Minibinder design review for a Streptomyces PKD domain-containing protein

The target is a PKD domain-containing protein from Streptomyces, and the sequence shown may be a single domain of it.

Target sequence: MCAGRPAAPRARSALHAPARSAAATDPSSRALLNVPTEAQTGGPVRLSATVDGEQPPGGYRYRRHFGDGTQLETSEATTTHVFDREGPCLPRLVMTGQDGRQVLTEAAEAVTVD

Starting binder sequence: MKKKIKKYGDNKVLSIEFDDGKLKARLLELDENGKPIPESDNALGAVSEEESDSFIKFAEKAAEEFFKNQ

Predicted starting complex, target first:
């Protein structure tokens, strides 16, 4: 199924931030957000991102939404976070290049915080 | 599809397994006896069966970066 989400964003379509398609087929960049499956409240955990595809000059800025209501912007693909509430937290990541390119990704599994 | 294991050094592995209709990748470390260390388990990603070839290559890149940066 591809017709309803024209994967040809030749319009340099960052301007369009509207399309939240279920299948991200943009070949210019993709990301995986590596997260631990369990964490303890008060315990530091490490989260990292991997980018597939060519990086823009200057790399990305990483805006991290940890799923516990907090967020952090970093310049590196790896960060440490402390969760202060129990329950599932689903991290999300927005990477923004200096050219305005954005890559959005979501962890494959929520972190189960105990 | 069955389970696939790729090693990265002595004790670090990328595990790719088909589960619940999806191909799932995990990063984990093995102890001296070759058994998974439970606290080392990281969820890396999951995709439908149709995208398996591209996902496996992407997961291998992620494993290399993760284990190299330590």
């Amino acid at each position: 199924m591809c017709a309803g989400r024209p994967a040809a964003p030749r319009a340099r379509s960052a301007l369009h931030a509207p399309a939240r398609s279920a299948a991200a087929t943009d070949p210019s960049s993709r990301a995986l957000l590596n997260v631990p499956t369990e964490a303890q409240t008060g315990g530091p955990v490490r989260l990292s991102a991997t980018v597939d595809g060519e990086q823009p000059p200057g790399g990305y800025r990483y805006r991290r939404h940890f799923g516990d209501g907090t967020q952090l912007e970093t310049s590196e693909a790896t960060t440490t976070h402390v969760f202060d509430r129990e329950g599932p937290c689903l991290p999300r990541l927005v990477m923004t290049g200096q050219d305005g390119r954005q890559v959005l990704t979501e962890a494959a599994e929520a972190v189960t915080v105990d | 599809m069955k389970k696939k294991i790729k090693k990265y050094g002595d004790n670090k592995v990328l595990s790719i397994e088909f589960d619940d209709g999806k191909l799932k990748a995990r990063l984990l470390e093995l102890d001296e006896n070759g058994k998974p260390i439970p606290e080392s388990d990281n969820a890396l990603g999951a995709v439908s069966e149709e995208e398996s070839d591209s996902f496996i290559k992407f997961a291998e890149k992620a494993a290399e970066e993760f284990f190299k940066n330590q």

Every structure and every shift in binding described here comes from a computer prediction, and none has been measured in an experiment.

The variant R26T + A43S changes the third and fourth strands of the binder, and predicted affinity falls. It trades a long, positive side chain for a short, neutral one and adds a hydroxyl group to a small alanine. Neither the starting design nor this variant settles into a reliable position on the target, so there are no contacts to compare. The starting design remains the parent sequence, meaning the best so far and the one to which new changes are made.

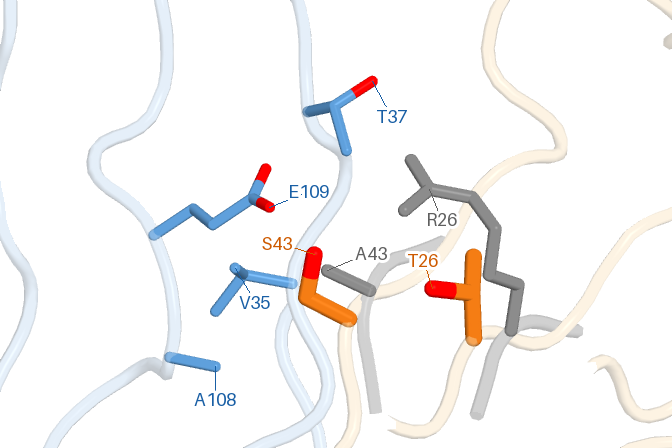
R26T + A43S near the target's Val35, Thr37, Ala108 and Glu109, with old side chains in gray, new ones in orange and target residues in blue. Here and below, any dashes link polar atoms that lie close in one sampled model; a bond that most other predictions lack is treated as absent in the text.

With E65D + F66M, both in the binder's helix, predicted affinity also falls. Aspartate keeps the negative charge of glutamate on a shorter arm, while methionine replaces a rigid aromatic ring with a flexible chain. The placement of the binder is still uncertain, and the loss cannot be assigned to either change alone.

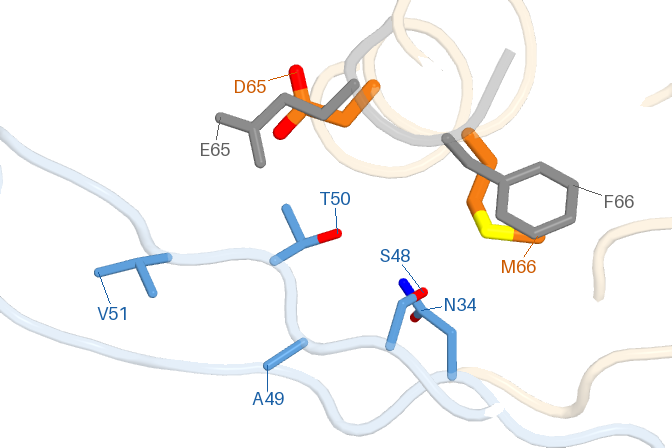
E65D + F66M with the target's Asn34, Ser48, Ala49, Thr50 and Val51.

K61G, in the same helix, lowers predicted affinity. Glycine removes the whole lysine side chain and tends to destabilize helices. Either effect could matter, but without a dependable model of the complex both are guesses.

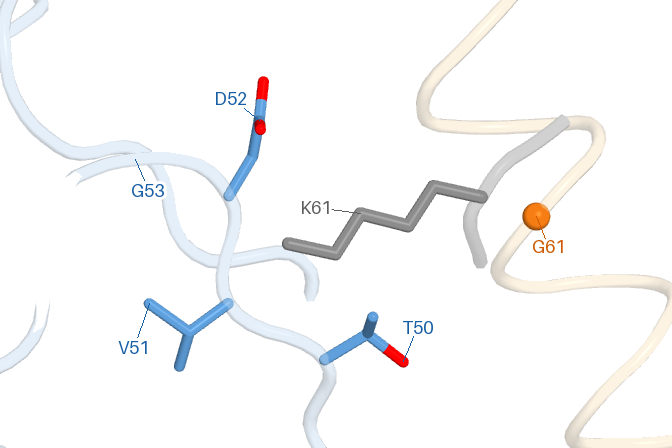
K61G beside target residues Thr50, Val51, Asp52 and Gly53.

Predicted affinity falls with N42A, in the binder's fourth strand. Alanine lacks the amide group with which asparagine donates and accepts hydrogen bonds, and it offers less surface for packing. Whether either loss affects the interface is unclear, since the binder has no settled position before or after.

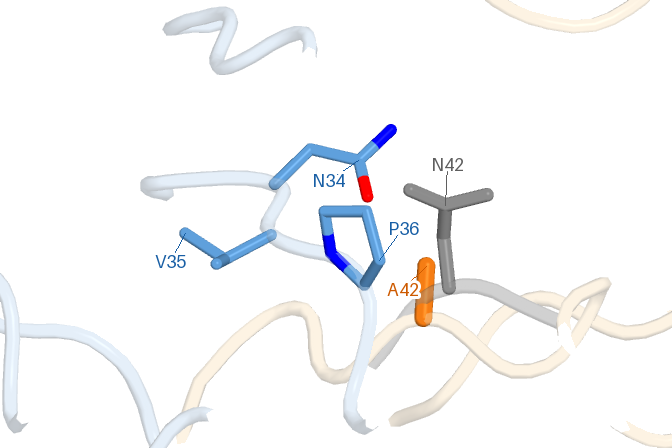
N42A with the target's Asn34, Val35 and Pro36.

L27F + A59V enlarges one hydrophobic residue in the third strand and another in the helix, and predicted affinity falls. The added bulk might crowd the binder's own fold, and valine suits a helix less well than alanine does. No trustworthy contacts are available to test either idea.

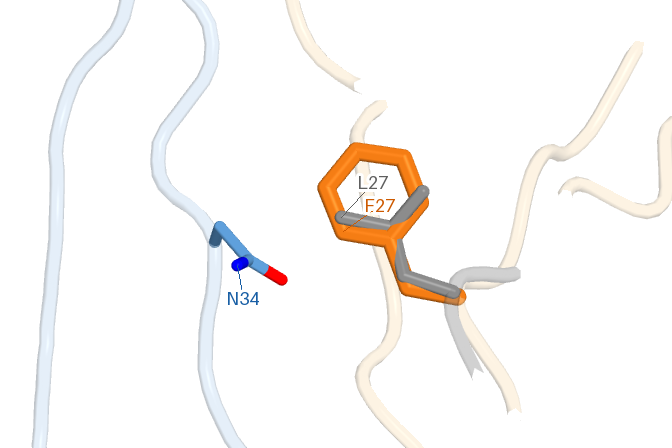
The L27F change and the target's Asn34.

For N42L, predicted affinity falls. Leucine is close to asparagine in size but entirely nonpolar, and the binder's position stays unresolved. Taken with the alanine result, this suggests that a plain aliphatic side chain, small or large, is a poor substitute at position 42 in the starting design.

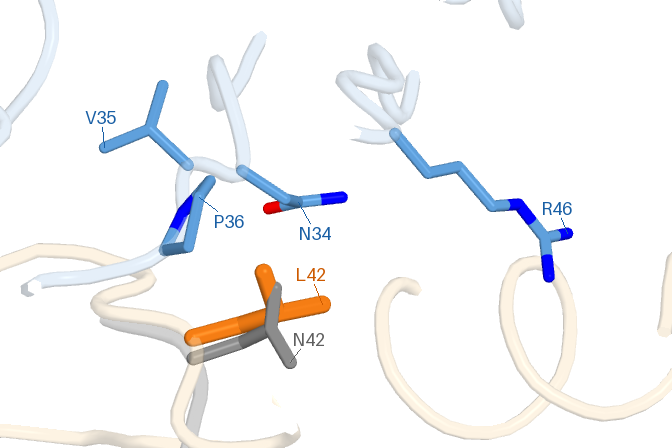
N42L with target residues Asn34, Val35, Pro36 and Arg46.

S54N, in the helix, leaves predicted affinity about where it was. One small polar residue replaces another, and the new Asn54 makes no consistent contact with the target, which fits the neutral result. The change is not kept.

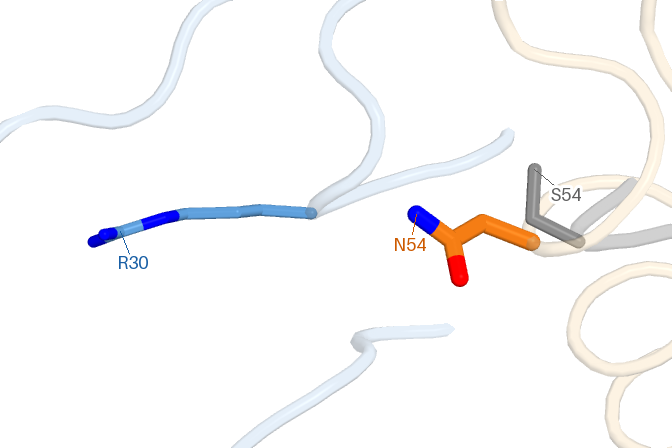
S54N and the target's Arg30.

R26P brings a fall in predicted affinity. Proline removes the positive charge and also the backbone NH that a strand uses to pair with its neighbor, so it may disturb the binder's sheet. The complex is again too uncertain to confirm this, and the parent sequence is still the starting design.

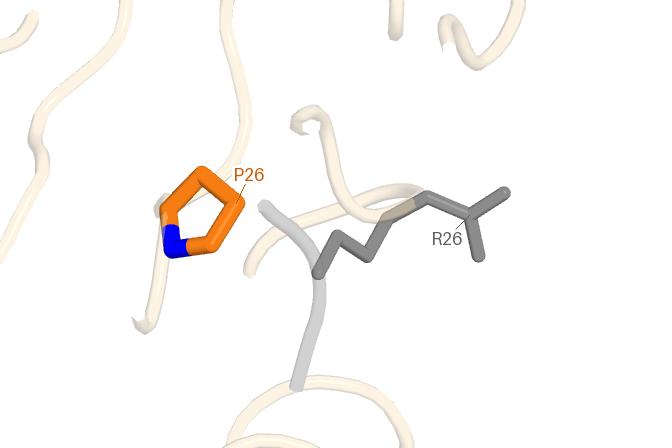
R26P, with the old binder superimposed on the new pose and no target residue near enough to be drawn.

F58L changes the helix, and predicted affinity rises. With Phe58 the binder has no reliable position on the target. With Leu58 it has one, and the leucine rests against the target's Arg30, Ala31 and Leu32 on one strand and against Thr50, Val51 and Asp52 on a second stretch of chain. A smaller, branched side chain plausibly fits this partly hydrophobic patch better than a flat ring, although the old contacts are unknown. The F58L variant becomes the parent sequence.

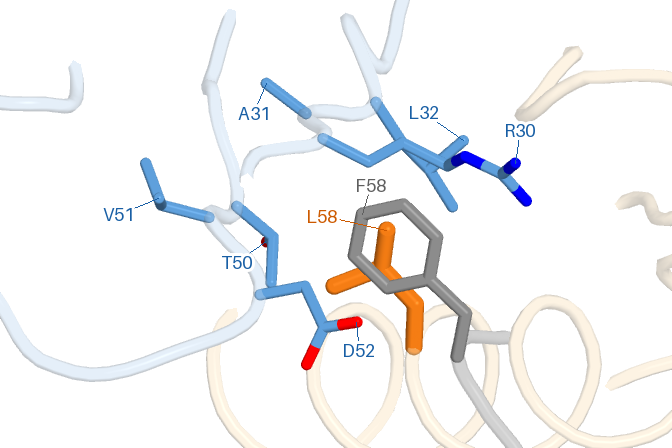
F58L among the target's Arg30, Ala31, Leu32, Thr50, Val51 and Asp52.

With R26K in the third strand, predicted affinity falls sharply. In the parent sequence, the binder's Arg26 forms a salt bridge with the target's Glu109. Lysine keeps the charge, yet the binder no longer holds a well-defined position. Arginine reaches farther and can offer a carboxylate two hydrogen bonds at once, so its geometry probably matters as well as its charge. This agrees with the earlier losses for proline and threonine here, although threonine came with a second change.

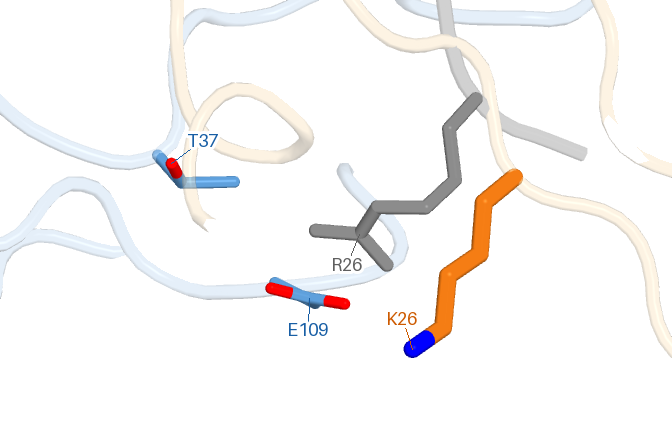
R26K, superimposed on the earlier design's pose, with the target's Thr37 and Glu109.

D41T alters the loop leading into the fourth strand, and predicted affinity rises sharply. The residue's own contacts stay the same: both Asp41 and Thr41 use their backbone to hydrogen bond with the target's Thr37, including a bond to its backbone. What is new is a hydrogen bond from the neighboring binder residue, Asn42, to the target's Asn34. Threonine favors an extended backbone and may hold this segment in better register. Removing a negative charge near the target's Glu38 might also help, though the contacts do not show it. The parent sequence now carries F58L + D41T.

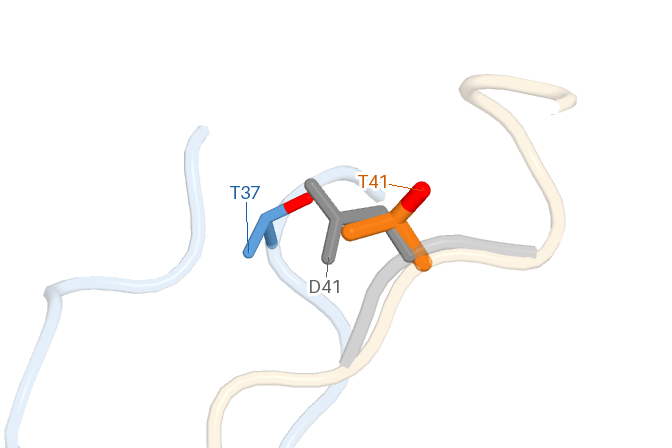
D41T next to the target's Thr37.

Predicted affinity falls steeply with A59P, in the helix. The binder's Ala59 only grazes the target's Leu32, so little direct contact is at stake, yet the proline variant has no dependable placement. The likelier cause is structural: proline breaks the hydrogen bonding of a helix, and here it sits immediately after Leu58, whose packing could be disrupted by a kink.

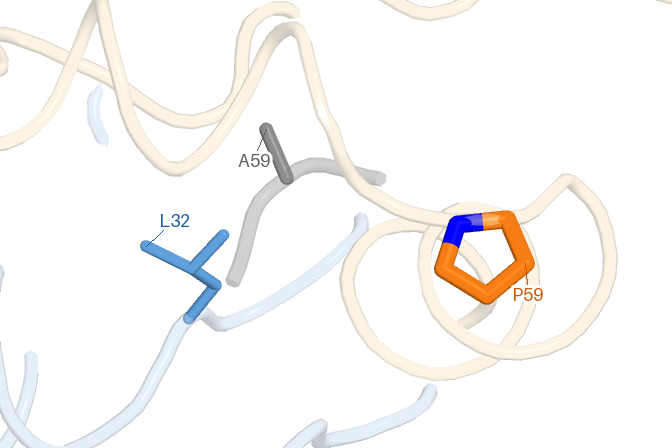
A59P, overlaid on the earlier design's pose, with the target's Leu32.

N42Y, in the fourth strand, leaves predicted affinity essentially unchanged. The binder's Asn42 lies against the target's Asn34, Val35 and Pro36 and hydrogen bonds to Asn34. Tyrosine keeps the packing and gives up that bond, but reaches the target's Arg46, touching it and hydrogen bonding to its backbone. Elsewhere, the binder's Thr41 gains packing against the target's Thr37, while the binder's Glu65 loses a hydrogen bond to the target's Thr50. The gains and losses appear to cancel. Unlike alanine and leucine, tyrosine retains a polar group, which may be why it is tolerated, though those two were tried in a different parent sequence. The change is not adopted on its own.

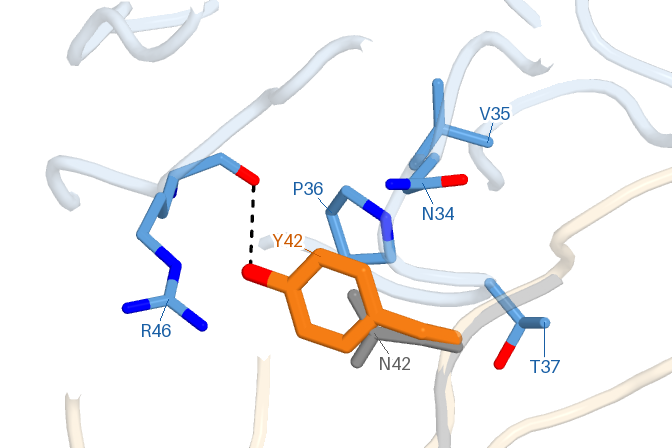
N42Y with the target's Asn34, Val35, Pro36, Thr37 and Arg46.

L44F, further along the same strand, causes a large fall in predicted affinity. The binder's Leu44 sits against the target's Asn34, and with phenylalanine in its place the modelled complex becomes unreliable. The ring may be too bulky or too rigid for the space, keeping the binder's strand from lying close to the target's.

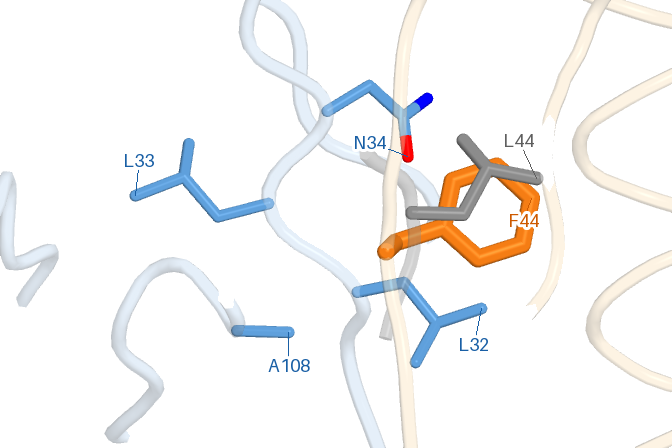
L44F near target residues Leu32, Leu33, Asn34 and Ala108.

N42Y + V47I changes two residues of the fourth strand, and predicted affinity rises. As before, Tyr42 packs against the target's Asn34, Val35, Pro36 and Arg46, exchanging the hydrogen bond to Asn34 for one to the backbone of Arg46. Neither Val47 nor Ile47 keeps up any contact with the target. The binder's Glu65 again loses its bond to the target's Thr50, and the binder's Phe55 stops packing against the target's Leu32. Because N42Y alone is neutral in the same parent sequence, the gain points to V47I, at least in the company of tyrosine. The contacts do not explain it, though isoleucine's extra carbon may improve packing within the binder. Both changes enter the parent sequence.

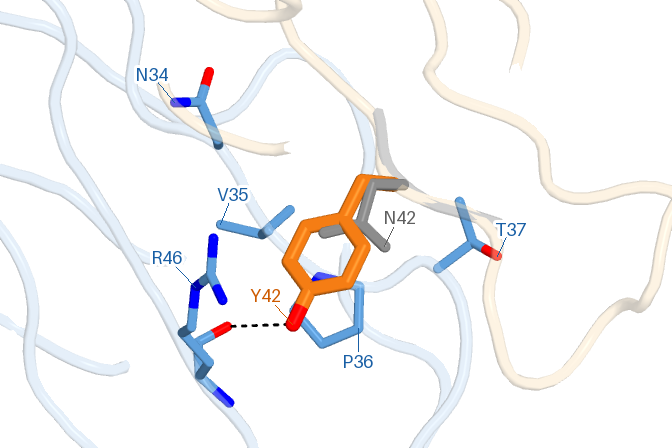
The N42Y change in this variant, with the target's Asn34, Val35, Pro36, Thr37 and Arg46.

With P38M, in the loop before the fourth strand, predicted affinity falls a long way. The binder's Pro38 only brushes the target's Thr37 and Glu38, but the methionine variant loses its well-defined position altogether. Proline restricts the backbone, so it may shape the loop that presents Thr41 to the target, a job that a flexible residue would do poorly. The parent sequence stays as it is.

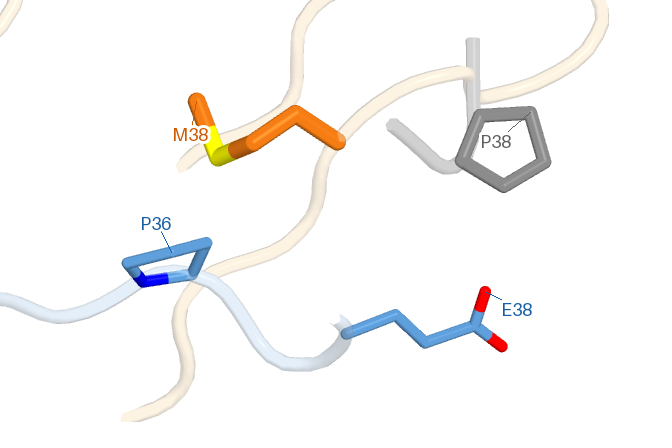
P38M in the binder, with the target's Pro36 and Glu38.

The best design overall carries D41T + N42Y + V47I + F58L. Its predicted affinity is far above that of the starting design, and its interface is modelled with confidence.

Final binder sequence: MKKKIKKYGDNKVLSIEFDDGKLKARLLELDENGKPIPESTYALGAISEEESDSFIKLAEKAAEEFFKNQ

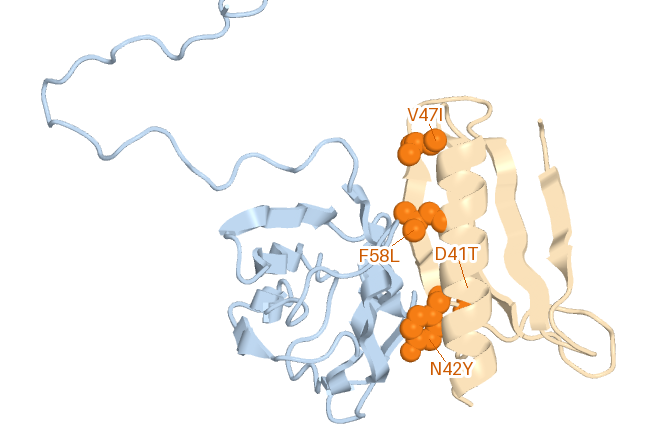
The whole final complex, with the target in pale blue, the binder in pale orange and the side chains that differ from the start as orange spheres.

The predictions favor a binder that lays a strand along the target's Asn34 to Thr37 and a helix over the patch around Leu32 and Thr50. Along the strand, the binder's Thr41 and Ala43 pair through their backbones with the target's Thr37 and Val35, and Ala43 also touches Glu109. Threonine is strongly preferred to aspartate at position 41. Position 42 appears to suit a side chain that can both pack and hydrogen bond, either asparagine or tyrosine, with tyrosine doing best alongside Ile47. Leucine is favored at position 44, against the target's Asn34, and arginine at position 26, opposite the target's Glu109.

On the binder's helix, the predictions favor leucine at position 58, covering the target's Arg30 to Leu32 and Thr50 to Asp52. The binder's Lys61 and Ala62 rest on the target's Thr50, with Lys61 also hydrogen bonding to the backbone of Val51 and Gly53, and the binder's Phe66 meets the target's Arg46 through packing and a backbone hydrogen bond. These three are sensible to keep, although the evidence for them is thinner. The predictions argue against phenylalanine at 44 or 58, lysine in place of Arg26, proline at 26 or 59, glycine at 61 and methionine in place of Pro38. Residues with little or no target contact, such as the binder's Pro38, Ile47 and Ala59, still deserve care, probably because they hold the contacting residues in position.